The target is the NapD protein from Planctomycetaceae.

Target sequence: MNISSMVITLVNDVAENSFVEESLAQIPCVEVGHRHGSKIPIVLEAEDEFDSREWFQRIAQLPGVLKVEVAFVSFEDLNPVTSQEVEPQE

Starting nanobody binder, numbered sequentially along the chain: EVQLVESGGGLVQPGGSLRLSCAASGFTLSYAAMAWFRQAPGKEREGVSGINIFLEITYYADSVKGRFTISSDNAKNTVYLQMNSLRPEDTAVYYCARVTRGRLKELREEDIDYWGKGTLVTVSS

A model of the two together, with the target as the first chain:
């Protein structure tokens, strides 16, 4: 399981960017955070690395999205005794 | 190693306020989902409040909505629970916890990978 914290940057045009939050909310593996101006933080919970890349690409291609940046990636082990976080490189 | 250390518990009169603190070490709090649980005498431990710090999303049990506020200070790697309008029913040991997933749909013990030692809150005349 692959958990990614991402920041979505919206285009400036309000009419063009007004449906992005609704589109994100329809994605069951995405949790949408509190929007700050043109920035929307999200968490993507993917089953594996392939699934994560597929969702990253689909989100980056949504109308109204300027870019998507990965802030943090964690590999969660379902065994709570052995879990360690993996810090991403900038 | 992950550590969670609670403080701020004590004895308070009904209607009073307390602020609990949870000092975290061994991980980046900024990308964590954190929760407060409580266990009253003779009862099961229950979820009280949760926060996803990166998403700036908070969750509250119905019994505490409007009275309790969860927050964080990333510079101090600390999560807080501000408890106002305290009632005798709030008497419990309060635990800080880290949620293993990063998504707070429900506050369940099975989703917790690290627990603090707990801090006692007693609300009594």
């Amino acid at each position: 399981m692959n958990i990614s914290s991402m920041v979505i940057t919206l285009v400036n045009d309000v009419a063009e960017n007004s449906f992005v939050e609704e589109s994100l909310a329809q994605i069951p593996c995405v949790e949408v955070g509190h929007r700050h101006g043109s920035k929307i933080p999200i968490v993507l919970e993917a089953e594996d690395e392939f699934d994560s890349r597929e969702w990253f690409q689909r989100i980056a291609q949504l109308p109204g999205v300027l870019k998507v940046e990965v802030a943090f990636v964690s590999f969660e082990d379902l065994n709570p005794v052995t879990s360690q976080e993996v810090e991403p490189q900038e | 190693e992950v550590q969670l250390v609670e403080s701020g518990g004590g004895l308070v009169q009904p209607g009073g306020s307390l602020r609990l603190s949870c000092a975290a070490s061994g991980f980046t709090l900024s990308y964590a989902a954190m929760a407060w649980f409580r266990q009253a005498p003779g009862k099961e431990r229950e979820g009280v409040s949760g926060i996803n710090i990166f998403l700036e999303i908070t969750y509250y049990a119905d019994s505490v909505k409007g009275r309790f506020t969860i927050s964080s200070d990333n510079a101090k790697n600390t999560v807080y629970l501000q408890m106002n309008s305290l009632r005798p029913e709030d008497t419990a040991v309060y635990y800080c916890a880290r949620v293993t997933r990063g998504r707070l749909k429900e506050l369940r013990e099975e989703d917790i990978d690290y627990w603090g030692k707990g801090t006692l809150v007693t609300v009594s005349s």

All structures and binding effects described here are computed predictions, not experimental findings.

## Variant 1: Thr28Gln, Tyr31Phe, Glu56Ile

In the binder's CDR1, Thr28 has no stable target contact, while Tyr31 rests against target Ala71 and Phe72. Binder Glu56, in CDR2, hydrogen-bonds to target His36. If the binder takes on these substitutions, its engagement with the target will likely be impaired.

The variant cannot be placed reliably on the target, and the starting design remains the lead. Isoleucine cannot make the side-chain hydrogen bond to His36, which may explain part of the loss.

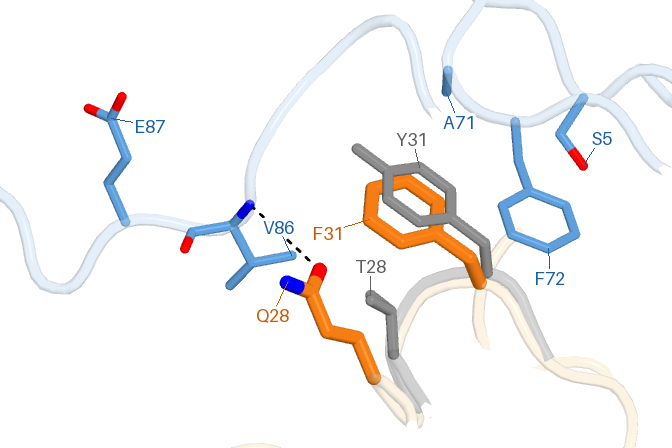
Binder Tyr31Phe and Thr28Gln with target Ser5, Ala71 and Phe72, showing old side chains in gray, new ones in orange and target residues in blue. Each close-up shows one of several predicted models, with close polar atoms joined by dashes; the text counts only contacts that most of the models share.

## Variant 2: Gly102Ala, Arg103Met, Leu104Ile

All three positions lie in CDR3. Gly102 grazes target Ile3, Glu31 and Val43, and Leu104 grazes Glu31. Arg103 hydrogen-bonds to the target's Pro28 backbone, contacts Cys29 and Glu31, and forms a salt bridge with Glu45. Predicted binding improves, and this variant becomes the current lead.

Ala102 packs against target Val43 and Glu45 and makes a backbone hydrogen bond to Glu45. Met103 retains only the Glu31 contact, and Ile104 has no persistent partner. A closer, less flexible fit at position 102 may outweigh the lost arginine contacts.

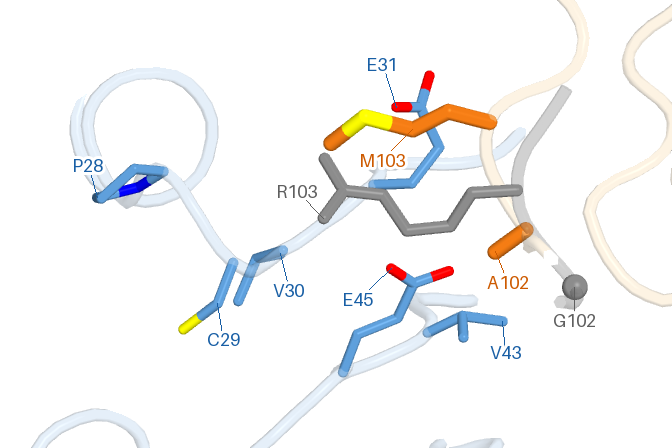
Binder Arg103Met and Gly102Ala with target Pro28, Cys29, Glu31, Val43 and Glu45.

## Variant 3: Phe54Lys, Leu55Asp, Arg101Ile

In CDR2, Phe54 covers target Ser5, Met6, Val7, Pro41 and Ala71. Leu55 lies against target Glu31, Gly33, Pro41, Ile42 and Val43, and its backbone hydrogen-bonds to that of His34. In CDR3, Arg101 forms a salt bridge with target Glu45. The variant is predicted to bind much more weakly than the current lead.

No dependable complex emerges. The likely reason is that two charges land on a largely nonpolar strand surface while a salt bridge is removed.

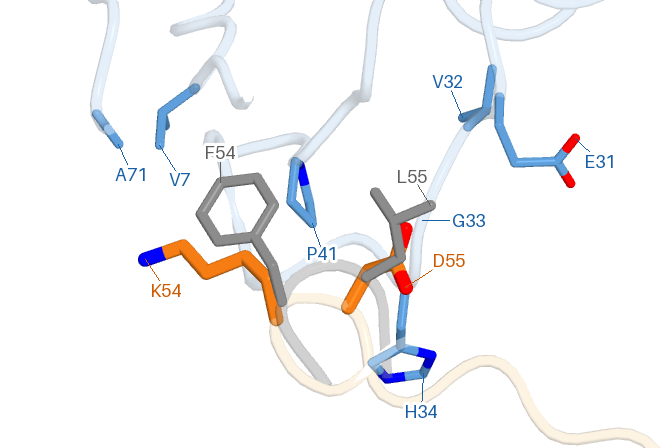
Binder Phe54Lys and Leu55Asp, overlaid on the lead's pose, with target Val7, Glu31, Gly33, His34, Pro41 and Ala71.

## Variant 4: Phe54Trp, Ile57Tyr

Binder Phe54 occupies the target patch around Val7 and Pro41, and Ile57, also in CDR2, touches target Glu31 and Gly33. The variant's affinity is estimated to be far lower than that of the current lead.

Its position on the target is uncertain. Both substitutions add bulk, so one or both may crowd the CDR2 loop, even though position 54 stays aromatic.

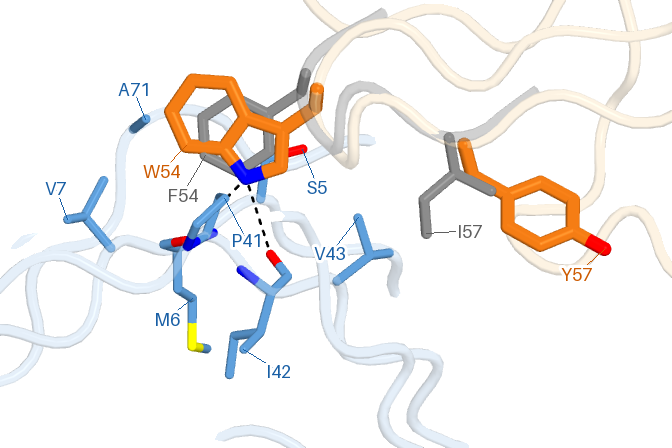
Binder Phe54Trp and Ile57Tyr with target Ser5, Met6, Val7, Pro41, Val43 and Ala71.

## Variant 5: Tyr31Thr, Glu56Gln

Binder Tyr31 contacts target Ala71 and Phe72, and Glu56 hydrogen-bonds to target His36. The predicted outcome is a large loss of affinity.

The new contacts cannot be assigned with confidence. Threonine probably covers less of the target than an aromatic ring does, and glutamine, though able to hydrogen-bond, lacks a charge that may suit His36.

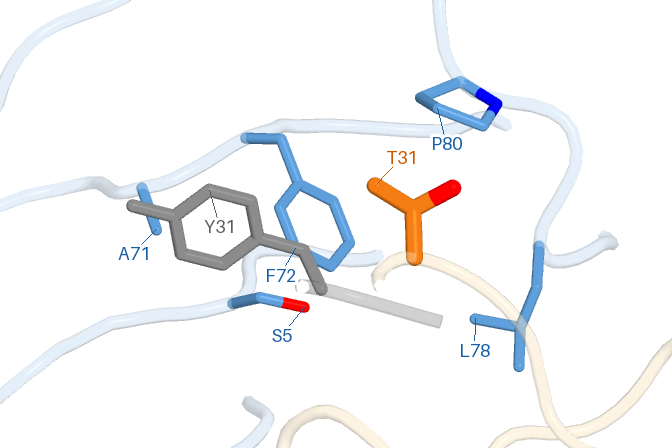
Binder Tyr31Thr with target Ser5, Ala71 and Phe72.

## Variant 6: Leu55Phe, Met103Ile

Binder Leu55 sits between target Gly33 and the Pro41–Val43 strand, while Met103 leans on target Glu31. Assuming the binder acquires both substitutions, the modelled complex will be much less stable.

No reliable binding mode is found. Both positions stay hydrophobic, which points to shape: a rigid ring may not fit the leucine site, or branching near the backbone at 103 may disturb CDR3.

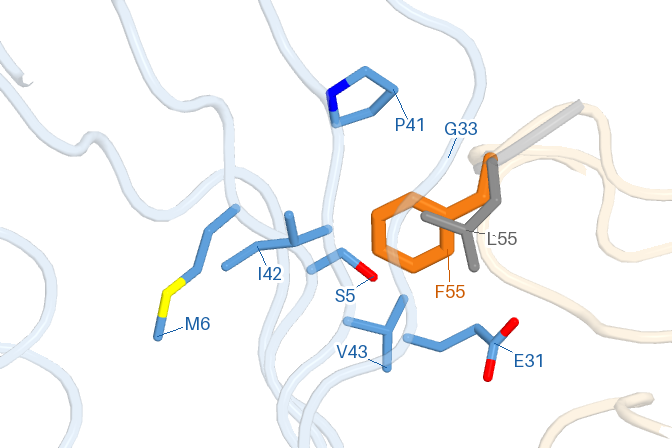
Binder Leu55Phe, overlaid on the lead's pose, with target Glu31, Gly33, Pro41, Ile42 and Val43.

## Variant 7: Leu55Asp, Glu56Gln, Arg101Lys

Binder Leu55 packs around target Ile42, Glu56 bonds to target His36, and Arg101 pairs with target Glu45. With these substitutions, engagement with the target will likely be severely impaired.

The docking arrangement is unresolved. Aspartate at 55 would put a negative charge against nonpolar residues and near target Glu31. That could suffice to explain the result, so whether lysine can replace Arg101 remains open.

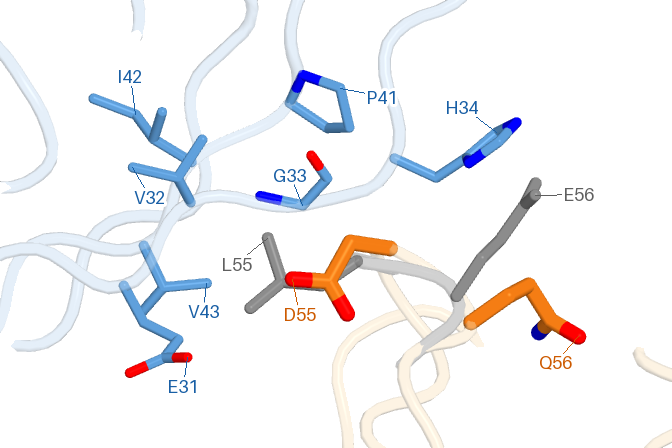
Binder Leu55Asp and Glu56Gln, overlaid on the lead's pose, with target Glu31, Gly33, His34, Pro41 and Val43.

## Variant 8: Phe54Trp, Arg101Val

Binder Phe54 lies across target Ser5, Met6 and Val7, and Arg101 is salt-bridged to target Glu45. Predicted binding worsens sharply.

The variant has no well-defined placement. Valine cannot form the salt bridge, and tryptophan, shared with variant 4, may be too large for its site.

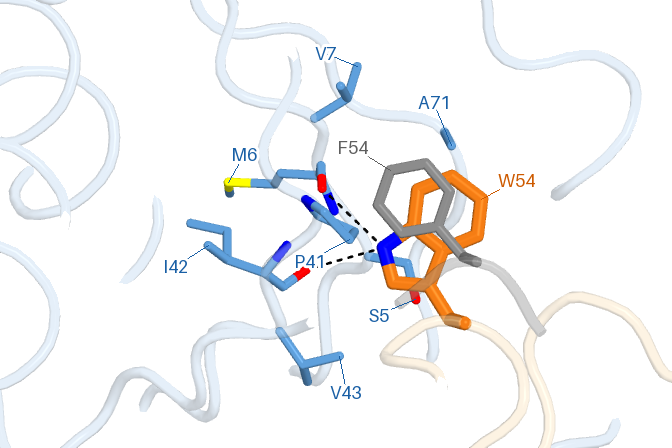
Binder Phe54Trp with target Ser5, Met6, Val7, Pro41 and Ala71.

## Variant 9: Asn52Asp, Glu56Asp

In CDR2, Asn52 only brushes target Val43, while Glu56 reaches target His36. This variant is expected to show far weaker binding than the current lead.

The computed geometry is too uncertain to interpret. Aspartate at 56 keeps the charge but may be too short to reach His36, and an added negative charge at 52 may be unwelcome near this acidic target.

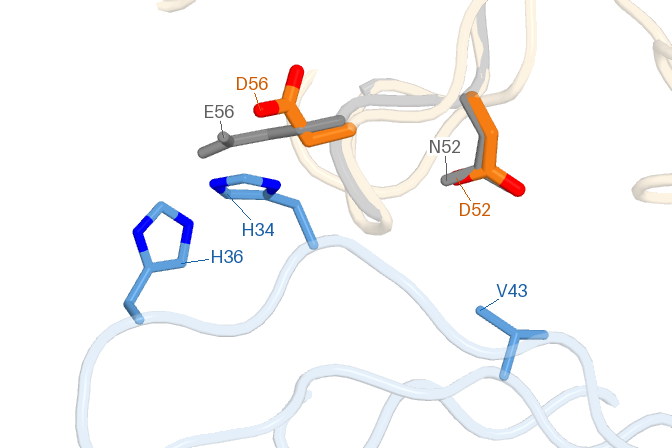
Binder Glu56Asp and Asn52Asp, overlaid on the lead's pose, with target His34, His36 and Val43.

## Variant 10: Asn52Trp, Glu56Tyr

The same binder positions, at the edge of target Val43 and bonded to target His36 respectively, now receive aromatic side chains. Affinity is estimated to fall well below that of the current lead.

No trustworthy complex results. Two large rings may distort CDR2, and tyrosine is unlikely to reproduce the carboxylate's interaction with His36.

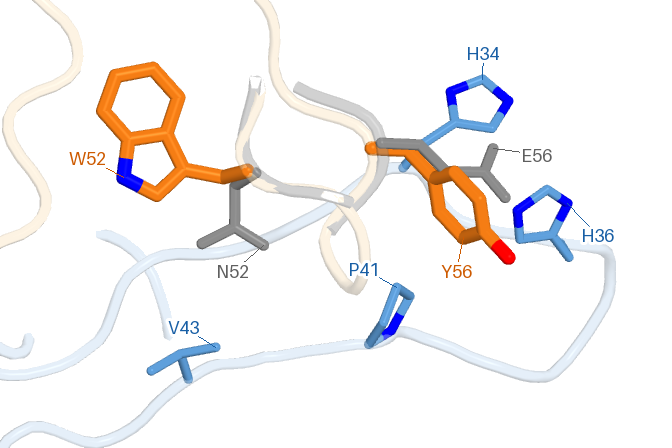
Binder Glu56Tyr and Asn52Trp, overlaid on the lead's pose, with target His34, His36, Pro41 and Val43.

## Variant 11: Leu55Ser, Arg101Trp, Ala102Gln

Binder Leu55 covers the target's Pro41–Val43 strand, Arg101 pairs with target Glu45, and Ala102 fits against Val43 and Glu45. A major loss of affinity is predicted.

The binder's orientation is unclear. Serine probably leaves the leucine site underfilled, tryptophan removes the positive charge, and glutamine may be too large for position 102.

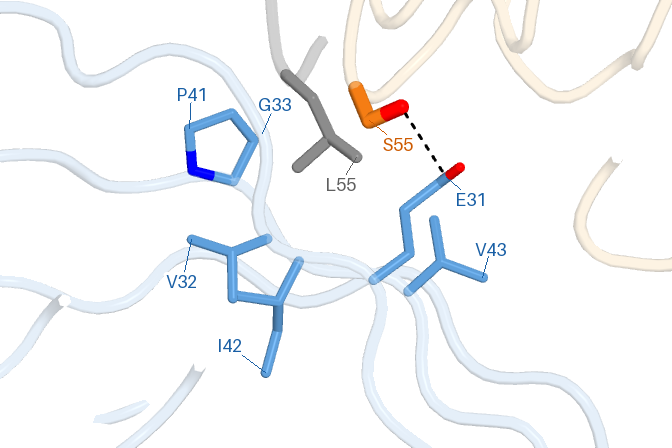
Binder Leu55Ser with target Glu31, Gly33, Pro41, Ile42 and Val43.

## Variant 12: Ile57Phe, Arg101Leu

Binder Ile57 touches target Glu31 and Gly33, and Arg101 supplies the salt bridge to target Glu45. With both substitutions in place, the complex is expected to be far less stable.

No convincing interface is obtained. Leucine cannot complement the charge of Glu45, and a ring at 57 may cause crowding, as suspected in variant 4.

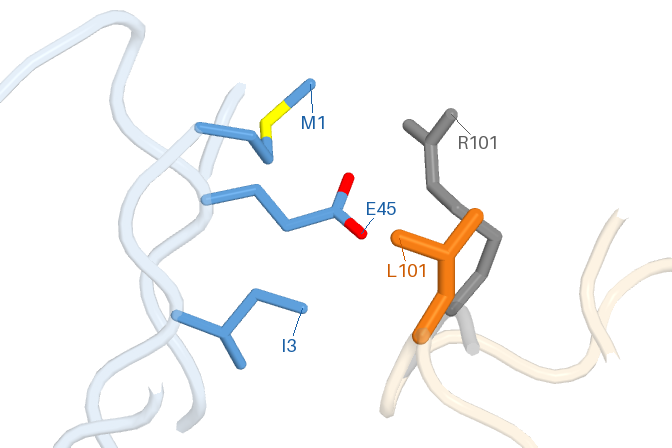
Binder Arg101Leu with target Met1, Ile3 and Glu45.

## Variant 13: Asn52Arg, Ile57Ser

Binder Asn52 makes marginal contact with target Val43, and Ile57 rests on target Glu31 and Gly33. If the binder takes on this pair, its engagement will likely be enhanced, and the variant becomes the current lead.

Arg52 packs against target Val43, while Ser57 has no lasting target contact. Binder Leu55 gains contact with target Val32, and Arg101 now also packs against Glu45. A long, flexible side chain at 52 and a small one at 57 may let CDR2 settle more closely.

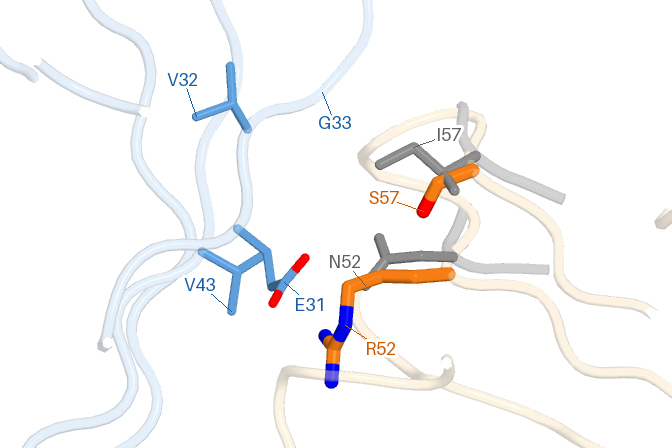
Binder Ile57Ser and Asn52Arg with target Glu31, Val32, Gly33 and Val43.

## Variant 14: Leu29Ile, Thr100Tyr

Leu29, in CDR1, has no consistent target contact, and Thr100, in CDR3, only skims target Ile3. Predicted binding improves, and both substitutions are carried forward.

Tyr100 packs against target Met1, Ile3, Phe75 and Glu76 and hydrogen-bonds to the backbones of Met1, Ser74 and Glu76. Ile29 still has no regular partner. Tyrosine is the likelier source of the gain, since it offers both a ring and a hydroxyl where the target's N-terminus meets the Ser74–Glu76 segment.

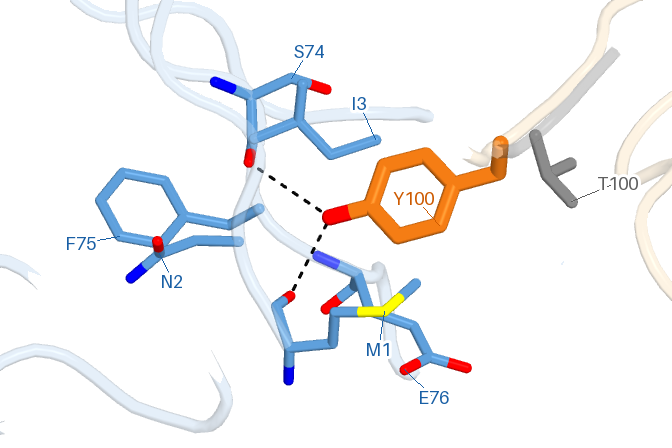
Binder Thr100Tyr with target Met1, Ile3, Ser74, Phe75 and Glu76.

## Variant 15: Arg98Gln, Met103Ser

In CDR3, Arg98 makes no sustained target contact, and Met103 lies against target Glu31. The variant is predicted to bind more strongly than the current lead, which it replaces.

Gln98 likewise has no stable partner, and Ser103 keeps the Glu31 contact. Binder Lys105 gains a salt bridge with target Glu31, and Ala102 regains packing against Glu45. The benefit may be indirect, with a small adjustment of CDR3 bringing the lysine within reach.

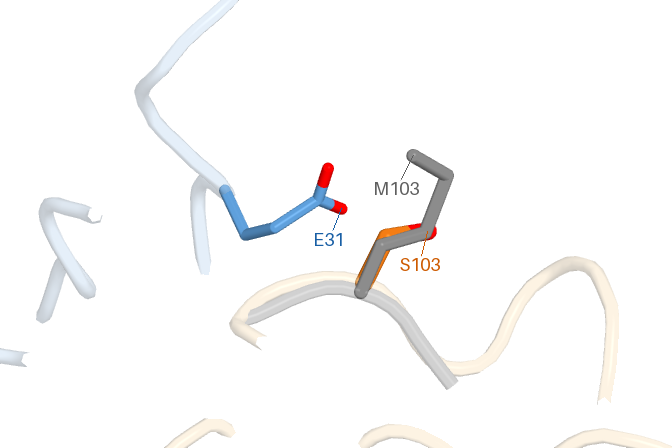
Binder Met103Ser with target Glu31.

## Variant 16: Glu56Gly, Tyr100Asn, Ser103Arg

Binder Glu56 contacts target His34 and bonds to His36, Tyr100 bridges target Met1 and the Ser74–Glu76 segment, and Ser103 touches target Glu31. Estimated affinity is much lower than that of the current lead.

The binder adopts a different pose, in which Gly56 and Asn100 have no persistent target contacts. Arg103 forms a salt bridge with target Glu45 and packs against Glu47, but this apparently cannot offset the loss of two anchoring side chains.

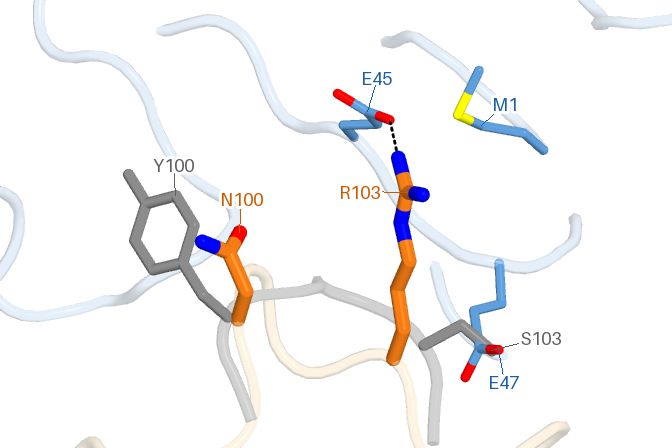
Binder Tyr100Asn and Ser103Arg with target Met1, Glu45 and Glu47, the earlier binder overlaid on the variant's pose.

## Variant 17: Arg52Asn, Tyr100Thr

Both substitutions restore starting residues. Binder Arg52 packs against target Val43, and Tyr100 holds the site around target Met1 and Phe75. The predicted outcome is a large drop in affinity.

The pose shifts, Asn52 has no stable contact, and Thr100 only grazes target Ile3. Binder Leu55 loses target Val32 and Ser103 loses Glu31, although Ala102 gains Val43. This suggests that Arg52, Tyr100 or both help seat the wider interface.

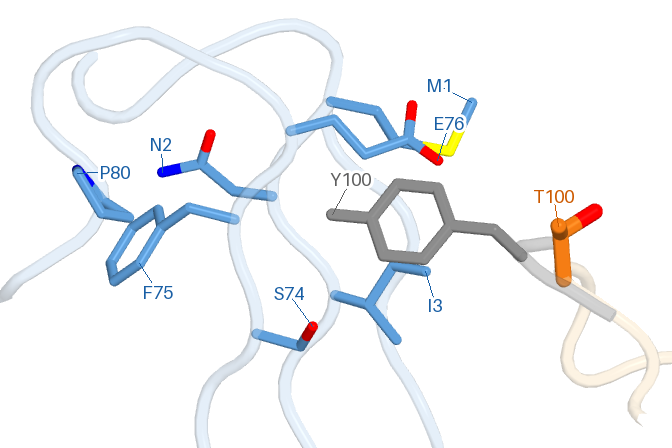
Binder Tyr100Thr with target Met1, Ile3, Ser74, Phe75 and Glu76.

## Variant 18: Tyr100Pro, Ser103Arg

Binder Tyr100 hydrogen-bonds to the target backbone at Met1, Ser74 and Glu76, while Ser103 sits against target Glu31. Assuming both substitutions are made, the modelled complex will be substantially less stable.

The variant cannot be docked with confidence. Proline lacks tyrosine's reach and hydroxyl and may reshape CDR3. Arginine at 103 was accommodated in the starting design, so its role here is unclear.

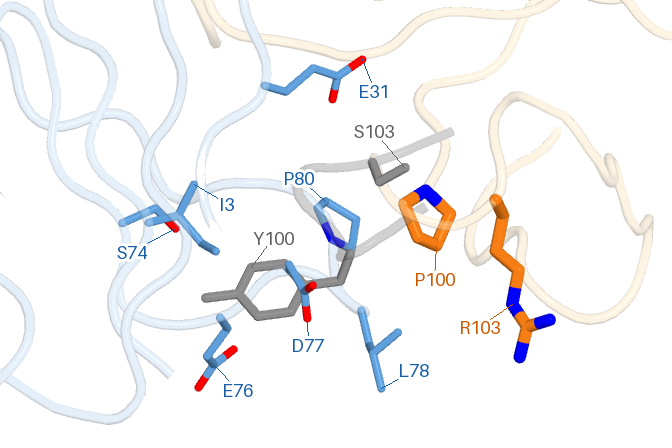
Binder Tyr100Pro and Ser103Arg with target Ile3, Glu31, Ser74 and Glu76.

## Variant 19: Phe54Pro, Glu56Gly

Binder Phe54 covers the target patch including Val7, Pro41 and Ala71, and Glu56 engages target His34 and His36. If the binder takes on these substitutions, its engagement will likely be greatly impaired.

No credible binding mode remains. Both contacting side chains are lost, and proline and glycine may also alter the loop that positions Leu55.

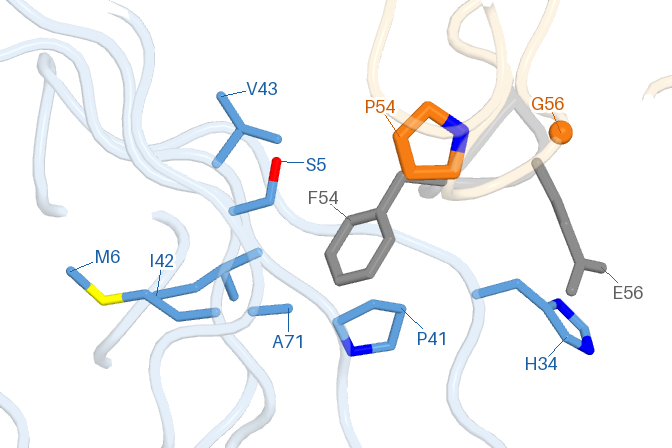
Binder Phe54Pro and Glu56Gly, overlaid on the lead's pose, with target Ser5, Met6, His34, Pro41 and Ala71.

## Final design

Variant 15 is the best design overall, with a confidently modelled interface and much stronger predicted binding than the start. It carries Leu29Ile, Asn52Arg, Ile57Ser, Arg98Gln, Thr100Tyr, Gly102Ala, Arg103Ser and Leu104Ile.

Final sequence: EVQLVESGGGLVQPGGSLRLSCAASGFTISYAAMAWFRQAPGKEREGVSGIRIFLESTYYADSVKGRFTISSDNAKNTVYLQMNSLRPEDTAVYYCAQVYRASIKELREEDIDYWGKGTLVTVSS

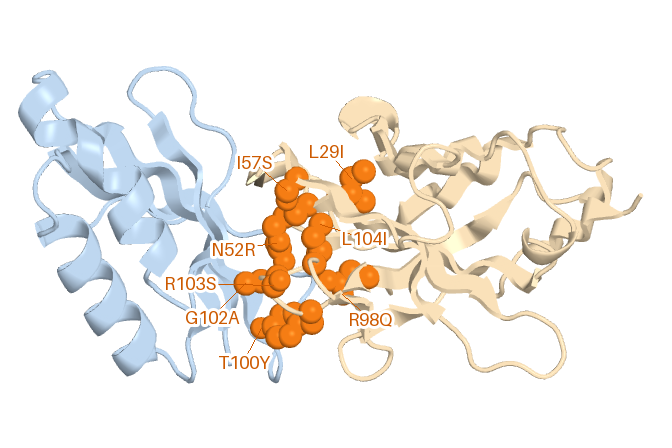
The final complex, with the target in pale blue, the binder in pale orange and side chains that differ from the start as orange spheres.

## What the predictions favor

Every variant combines substitutions, so preferences at single positions are inferences. The predictions favor a closely fitted hydrophobic pair, binder Phe54 and Leu55, on the target's strands around Val7, Gly33 and Pro41–Val43. Beside them, Glu56 offers a long acidic side chain to target His36, and Arg52 a long flexible one to Val43. Binder Tyr31 presents a ring to target Ala71 and Phe72, while Tyr100 supplies both packing and backbone contacts between target Met1 and Ser74–Glu76.

The target's acidic residues suit positive partners: binder Arg101 for Glu45 and Lys105 for Glu31. Small side chains are favored at binder positions 57, 102 and 103.

The predictions argue against charge or a change of size at binder positions 54 and 55, aromatic bulk at 52 or 57, and replacing Tyr31, Glu56, Tyr100 or Arg101.